The starting design is a 64-residue minibinder against an Asp23 family protein from Pseudonocardiaceae, or possibly one domain of it.

Target: MAPPARPTDHPPDRLSATADAVGAAVLGHPAVVRLDGGAFGTVATHLPGRRVVGVQLGGPGDTVTVSVVLALGAAIPEVGDQLRERVRAVAGPVPVDVHVNDVEPLPVESPPTEPVPVRAPPREPP

Starting design: GPRVYRNRFSIIFSDDGRITIRALYFKNEEEEREVREQMREIVRQIRRKGKPYIIEPAPDYPPP

Predicted structure:
Amino acid sequence: MAPPARPTDHPPDRLSATADAVGAAVLGHPAVVRLDGGAFGTVATHLPGRRVVGVQLGGPGDTVTVSVVLALGAAIPEVGDQLRERVRAVAGPVPVDVHVNDVEPLPVESPPTEPVPVRAPPREPP
Amino acid sequence: GPRVYRNRFSIIFSDDGRITIRALYFKNEEEEREVREQMREIVRQIRRKGKPYIIEPAPDYPPP
């Protein structure tokens, strides 16, 4: 049976909760294809019985590093800034490094909520 | 057996605003061309924002 992740009872459990929250915040960005351990597989938070790949918390106040594969065609510098903001929202006001390790085509089922302004049959420009 | 780098390049956006770009490993000339084209577009984006960047050489190690 997989051990349950129990974020209970003590401030030291906060490392686990923070690592998971950072990973989730990063994965929630629409340009992020996945978290990635980097060129040498070293970007990770090591926890009892598991790793959070692509998130390295460091010590207190130290730089948080996130490591990702981004969608091909993403506005890379803007996404880097946006990821930093997301990380700080869950990890606090710490320095954040963003590693981009590859680009890949965006999955077809990505949710494009705002259409690009192209010739759409039912629309007339004002 | 030998490790193969999954990453053909790395871009590091440091908190202090520095941007570091590394080419890591290309297994053949076709992959190198593809990655160079991708990196060229990324550099173009960085230049458009006026951000400083450094290009570092690939590590000397072959993939393990």

All structures here, and all gains and losses in binding, are computed estimates rather than measurements.

The binder's first strand pairs with a target strand, I11 and F13 making backbone hydrogen bonds to target V100 and V98. At one end, binder R8 forms a salt bridge with target D102; at the other, binder D15 pairs with target R84 and R88. The binder's helix lies over target I76 and P77, and its loops reach target A39 and F40.

Below, residues belong to the binder unless marked as the target's. Each mutant is made from the best design so far, and its replacements are kept only if it ranks higher.

## Mutant 1

R8→A removes the partner of target D102, and F13→S removes a ring resting on target I76, P77 and V100. The mutant ranks lower than the start. A8 makes no lasting contact, while S13 keeps the strand pairing and hydrogen-bonds to target R84. Lost charge pairing, lost packing or both may be responsible.

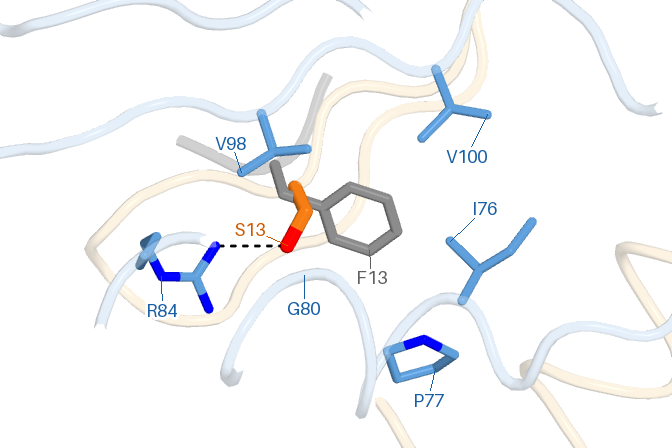
F13→S near target I76, P77, R84 and V100, with the old side chain gray, the new one orange and target residues blue. These views use one predicted model apiece and draw its polar contacts as dashes; the text counts only contacts that most of the models share.

## Mutant 2

R8→K alters the partner of target D102, I11→A trims the residue paired with target V100, and Q45→V removes an amide bonded to the backbone of target A74 and I76. Predicted binding is reduced. The salt bridge and strand pairing survive, but V45 only packs against target P77, so the missing amide is a plausible cost.

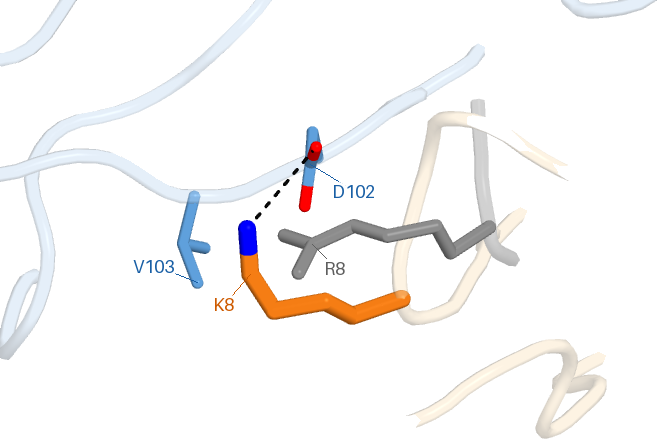
R8→K beside target D102 and V103.

## Mutant 3

N7→Y changes a contact with target A39 and N101, S10→N and I11→R sit by target V100, and D15→W removes the acid facing target R84 and R88. This mutant comes out far behind in the prediction. It has no reliable docked position, so contacts cannot explain the loss, although tryptophan could not form aspartate's salt bridges.

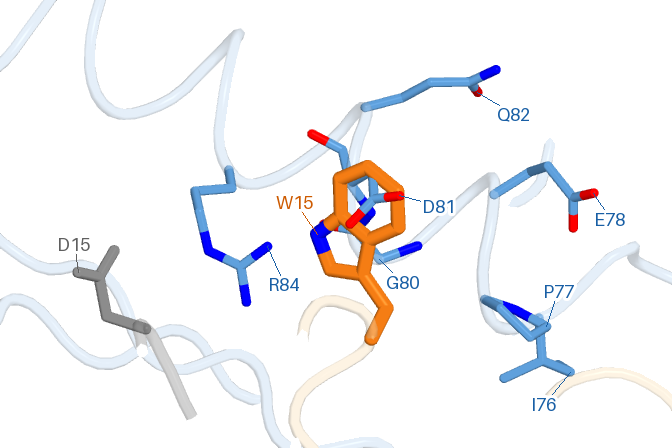
D15→W laid onto the earlier design's pose, with target P77, D81 and R84.

## Mutant 4

F13→L and I42→L change residues touching target I76. They come with G17→D, at a site without steady contact, and L24→A, at one grazing target A39. The result is predicted to bind more weakly. L13 packs against target I76 and V98 but loses target P77 and V100, and D15 loses its bridge to target R84. D17 also lies near target D81, where like charges probably repel.

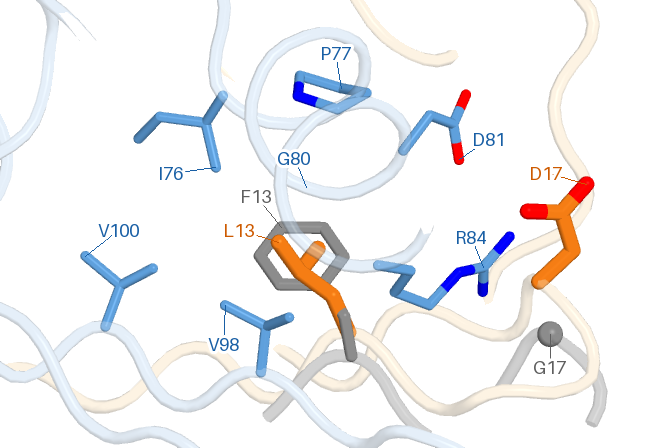
F13→L and G17→D with target I76, P77, D81 and V98.

## Mutant 5

S14→K lengthens a residue whose backbone bonds to target R84, and Q38→H changes one lying against target V103. Predicted binding is improved, making this the best design so far. K14 packs against target D97 and forms a salt bridge with it, while H38 keeps the old contact. The new charge pair is the likelier cause, though neither replacement is tested alone.

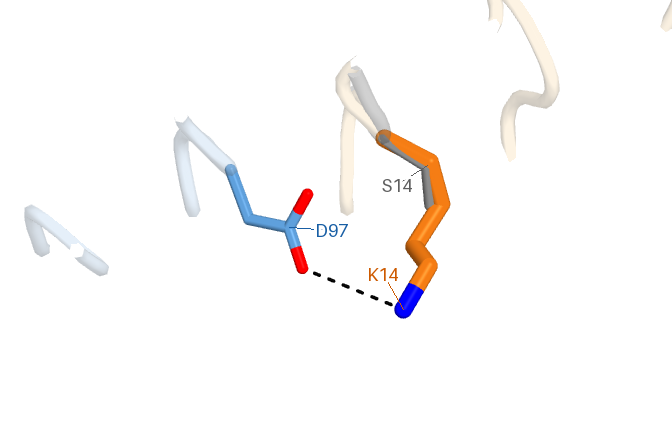
S14→K beside target D97.

## Mutant 6

R8→K, facing target D102, is combined with F9→A, which removes a ring from target N101, D102 and V103. The mutant ranks far lower. A9 hardly reaches the target, and K8 has no steady contact. Since lysine holds the salt bridge in mutant 2, the ring may both supply packing and position its neighbor.

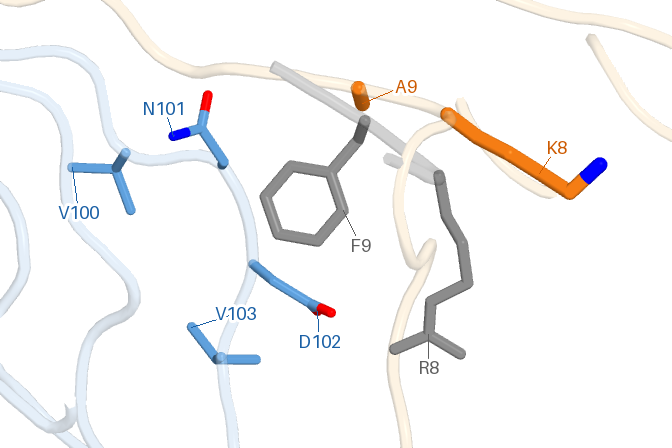
F9→A and R8→K with target V100 through V103.

## Mutant 7

R6→M replaces a residue now touching target P125, and F9→L replaces the ring on target N101 through V103. The pair comes out behind in the prediction. M6 gains a backbone hydrogen bond with target A39, but L9 merely brushes the target, suggesting that position 9 needs shape and reach as well as hydrophobicity.

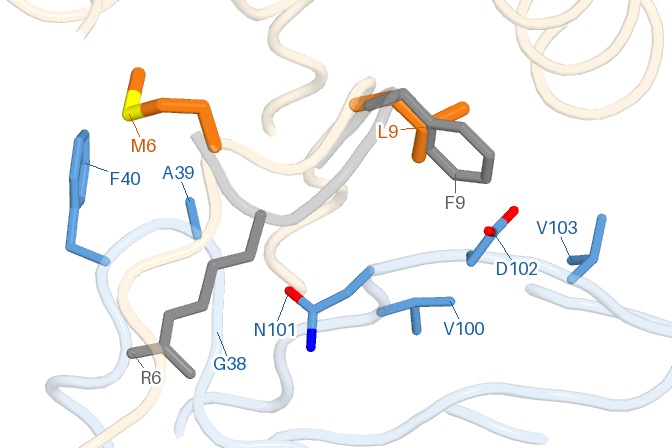
F9→L and R6→M with target A39 and V100 through V103.

## Mutant 8

F9→H changes the same ring, I12→A shortens the side chain on target H99, and Q45→F removes the amide bonded to target A74 and I76. Predicted binding is greatly reduced, and the binder's placement is uncertain. Disturbing the strand and helix together may leave too little to hold it.

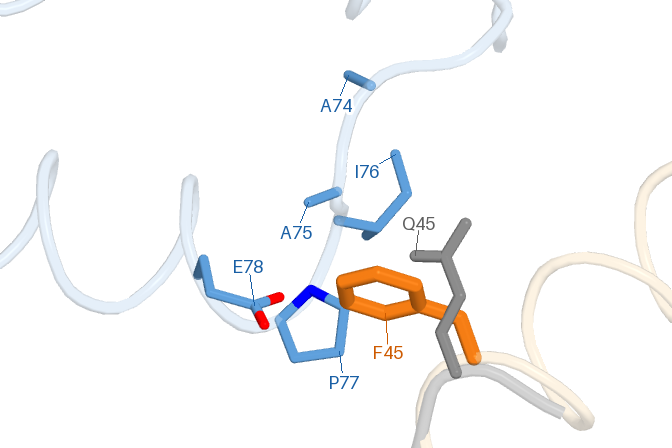
Q45→F laid onto the earlier design's pose, with target A74 through E78.

## Mutant 9

Y5→R removes a ring touching target F40, I11→V shortens the residue paired with target V100, and I21→L changes a second-strand residue with no steady target contact. The mutant ranks higher, and all three are carried forward. V11 keeps the backbone pairing, while neither R5 nor L21 holds a target contact. N7 and L24 settle against target A39, but the contacts do not clearly explain the gain.

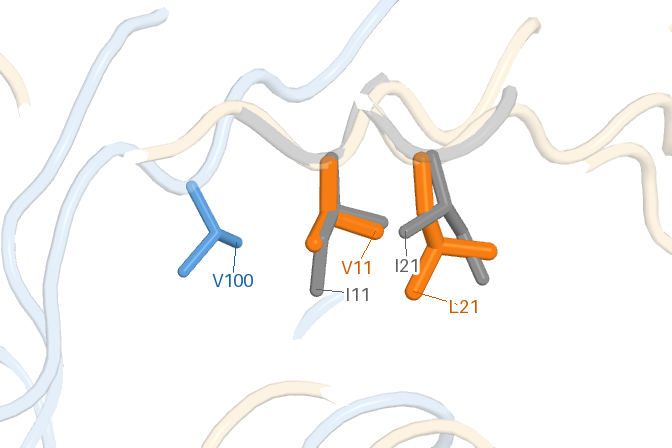
I11→V and I21→L with target V100.

## Mutant 10

R8→K and K14→N change the partners of target D102 and D97. S10→Q lengthens a residue skimming target V100 and N101, and L24→M changes one on target A39. This combination is predicted to bind much more weakly. K8 keeps its bridge, Q10 and N14 hydrogen-bond to target N101 and D97 respectively, and M24 loosens its contact. The neutral bonds may be poor compensation for the charge lost at position 14.

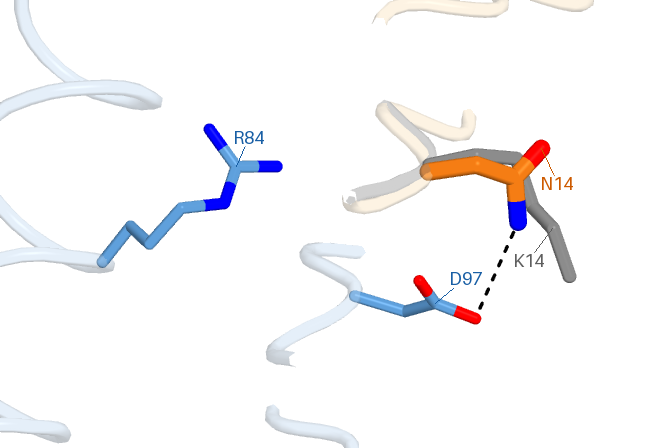
K14→N with target R84 and D97.

## Mutant 11

I12→V and I42→V shrink residues on target H99 and I76, F13→R replaces the ring on target I76, P77 and V100, and K51→Y removes the partner of target D81. The mutant falls far behind in the prediction, with no dependable model of the complex. A positive charge on a nonpolar patch, close to target R84, is one likely difficulty.

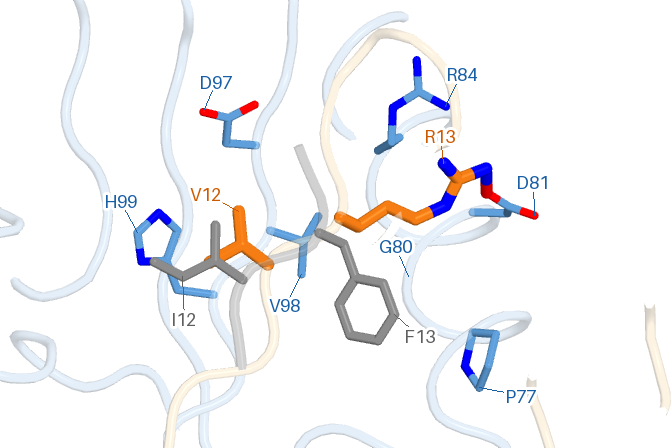
F13→R and I12→V with target P77, R84 and H99.

## Mutant 12

F9→L, V11→S and F13→P all alter the strand running along target V98 through V103. The design ranks far lower and cannot be placed with confidence. Proline lacks a backbone amide hydrogen and may disrupt strand pairing, though both aromatic rings are also lost.

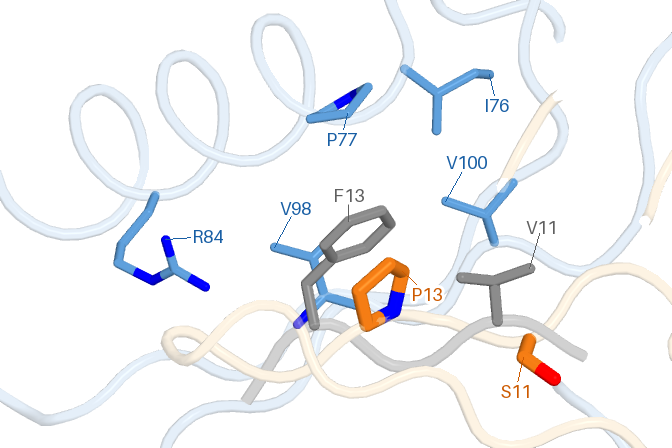
F13→P and V11→S laid onto the earlier design's pose, with target I76, V98 and V100.

## Mutant 13

F9→Y adds a hydroxyl to the ring on target N101 through V103, and I12→N puts an amide at the contact with target H99. Predicted binding is reduced. Y9 hydrogen-bonds to target D102 and the backbone of target V103 but stops packing on that valine, while N12 bonds to target H99. These bonds may not repay the cost of taking polar groups out of water.

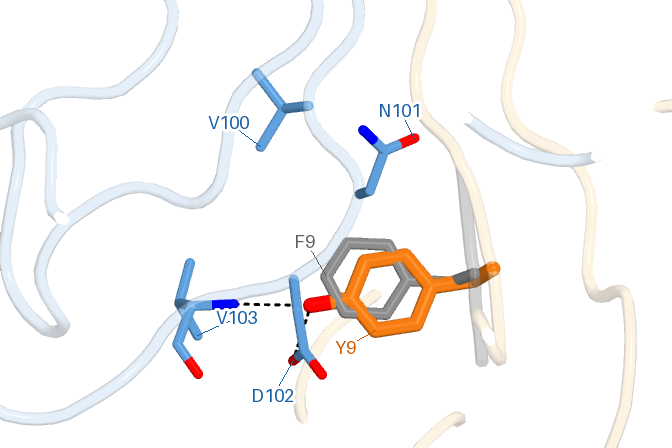
F9→Y beside target V100 through V103.

## Mutant 14

F9→H and S10→Q change residues beside target N101, while I12→V and I42→K change those on target H99 and I76. The mutant comes out far behind in the prediction. No trustworthy arrangement emerges, so the cause is unclear, but added polarity at positions 9 and 42 may spoil nonpolar packing.

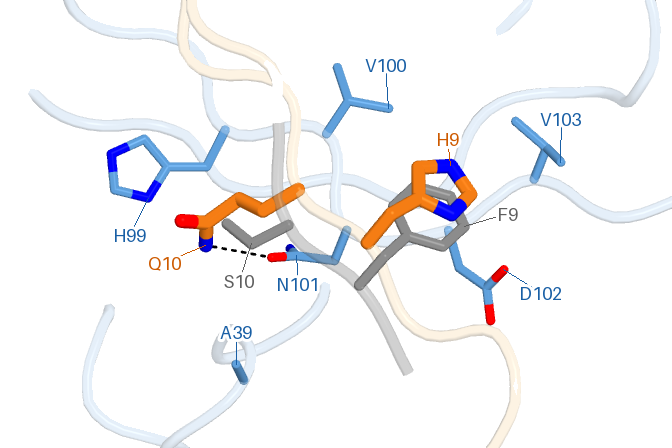
F9→H and S10→Q with target H99 through V103.

## Mutant 15

R8→D reverses the charge facing target D102, and I12→Q changes the contact with target H99. R3→M affects a residue without steady contact, and K49→M one that just reaches target E78. Predicted binding drops sharply, and the docking is unresolved. Repulsion between D8 and target D102 could contribute.

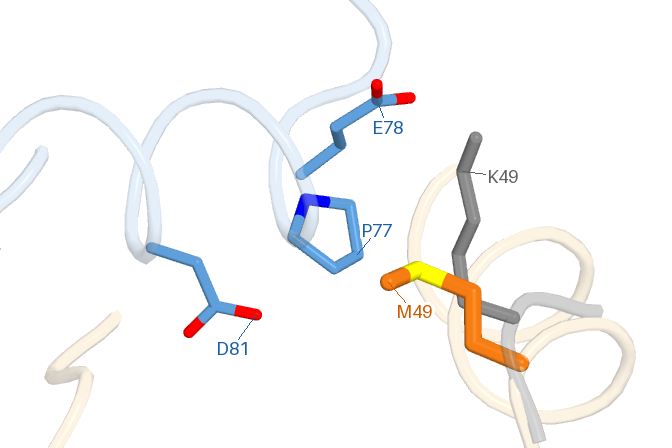
K49→M near target P77, E78 and D81.

## Mutant 16

D15→Y removes the acid paired with target R84 and R88, and Q45→I removes the amide bonded to target A74 and I76. The mutant is predicted to bind far more weakly. Y15 still touches target P95, and I45 target P77, but their predecessors' salt bridges and side-chain hydrogen bonds are gone. Packing alone apparently cannot substitute for this set of polar contacts.

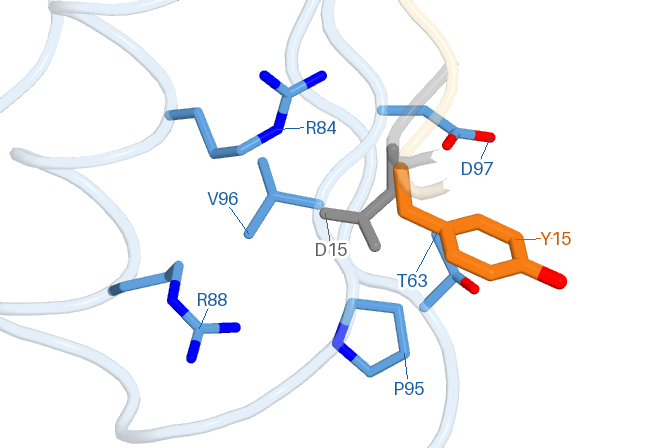
D15→Y with target R84, R88 and P95.

## Mutant 17

N7→I removes a hydrogen bond to the backbone of target G38, V11→Y enlarges the residue paired with target V100, and K51→H replaces the partner of target D81. The design ranks much lower. Its position is too uncertain to read contacts from, although tyrosine may crowd the paired strands.

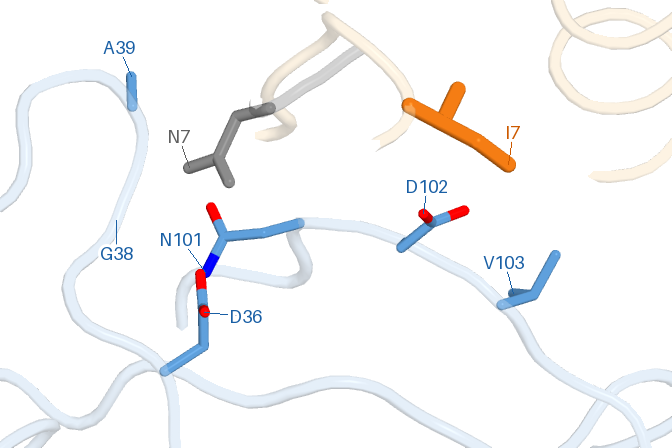
N7→I laid onto the earlier design's pose, with target G38, A39 and N101.

## Mutant 18

N7→P changes the loop at target G38 and A39, and S10→L enlarges a residue in light contact with target V100 and N101. E56→L and P59→L affect sites currently without steady contact. The mutant comes out ahead in the prediction and becomes the best design so far.

P7 packs against target G38, A39 and N101, L10 against target H99, and L59 against target F40, while L56 stays free of the target. R8 also gains a backbone hydrogen bond with target N101. Broader packing and a stiffer loop that extends the strand pairing may both help.

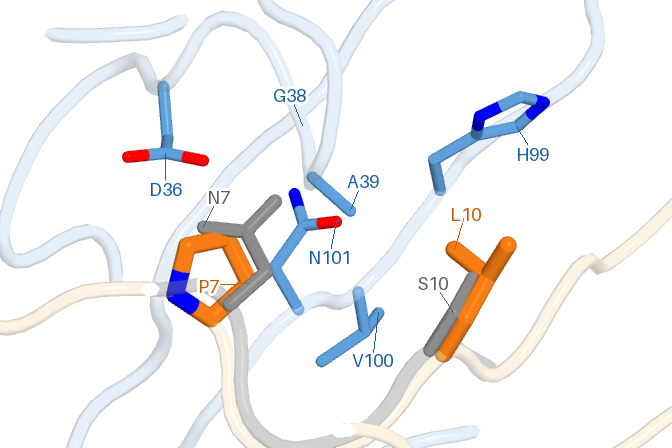
N7→P and S10→L with target G38, A39, H99 and N101.

## Mutant 19

R5→E reverses a charge that now pairs with target E104, K14→E does the same opposite target D97, and P7→L replaces the proline on target G38, A39 and N101. Predicted binding is greatly reduced. L7 keeps the packing and also reaches target D36, but neither glutamate forms a salt bridge. Acids facing acids are the likely problem, perhaps along with a looser loop.

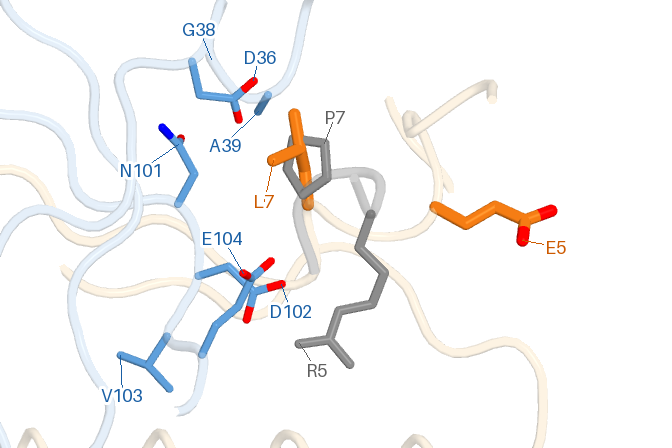
P7→L and R5→E with target D36, A39, N101 and E104.

## The final design and what the predictions favor

Mutant 18 is the best overall and ranks far higher than the start. It carries S14→K and Q38→H from mutant 5, Y5→R, I11→V and I21→L from mutant 9, and its own N7→P, S10→L, E56→L and P59→L. Its interface is predicted with confidence.

Final design: GPRVRRPRFLVIFKDDGRITLRALYFKNEEEEREVREHMREIVRQIRRKGKPYIILPALDYPPP

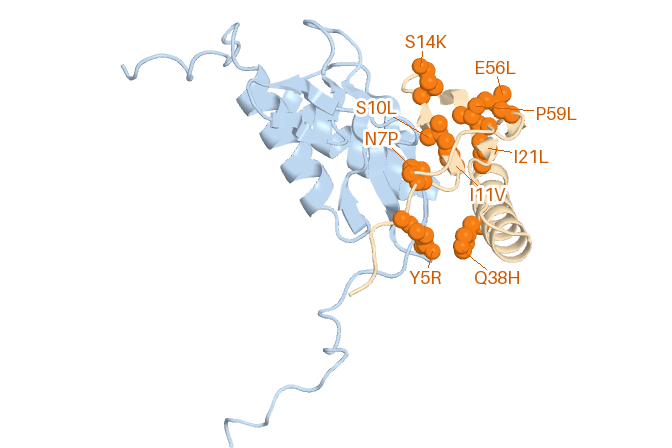
The final complex, with the target pale blue, the binder pale orange and side chains that differ from the start as orange spheres.

The predictions favor a binder strand that pairs with target V98 through N101 and covers the neighboring surface with nonpolar side chains. Phenylalanine is preferred at position 9, against target V100 through V103, and at position 13, against target I76, P77 and V100. Every mutant replacing either ring ranks lower, although always with other replacements present. Between the rings, a compact valine suits position 11, and L10 and I12 cover target H99.

Around this core, the predictions favor complementary charges: basic residues at positions 5, 8 and 14 for target E104, D102 and D97, and aspartate at 15 for target R84 and R88. On the helix, they favor a nonpolar residue at 42 against target I76 and glutamine at 45 to bond with the backbone of target A74 and I76. P7 and L59 add packing on the target loop from G38 to F40, though their separate contributions are unknown.

The changes to avoid, as far as these combined replacements show, are acids facing the target's acids, smaller or more polar substitutes for the phenylalanines, proline within the paired strand, bulky residues at position 11, and hydrophobic substitutes for D15 and Q45.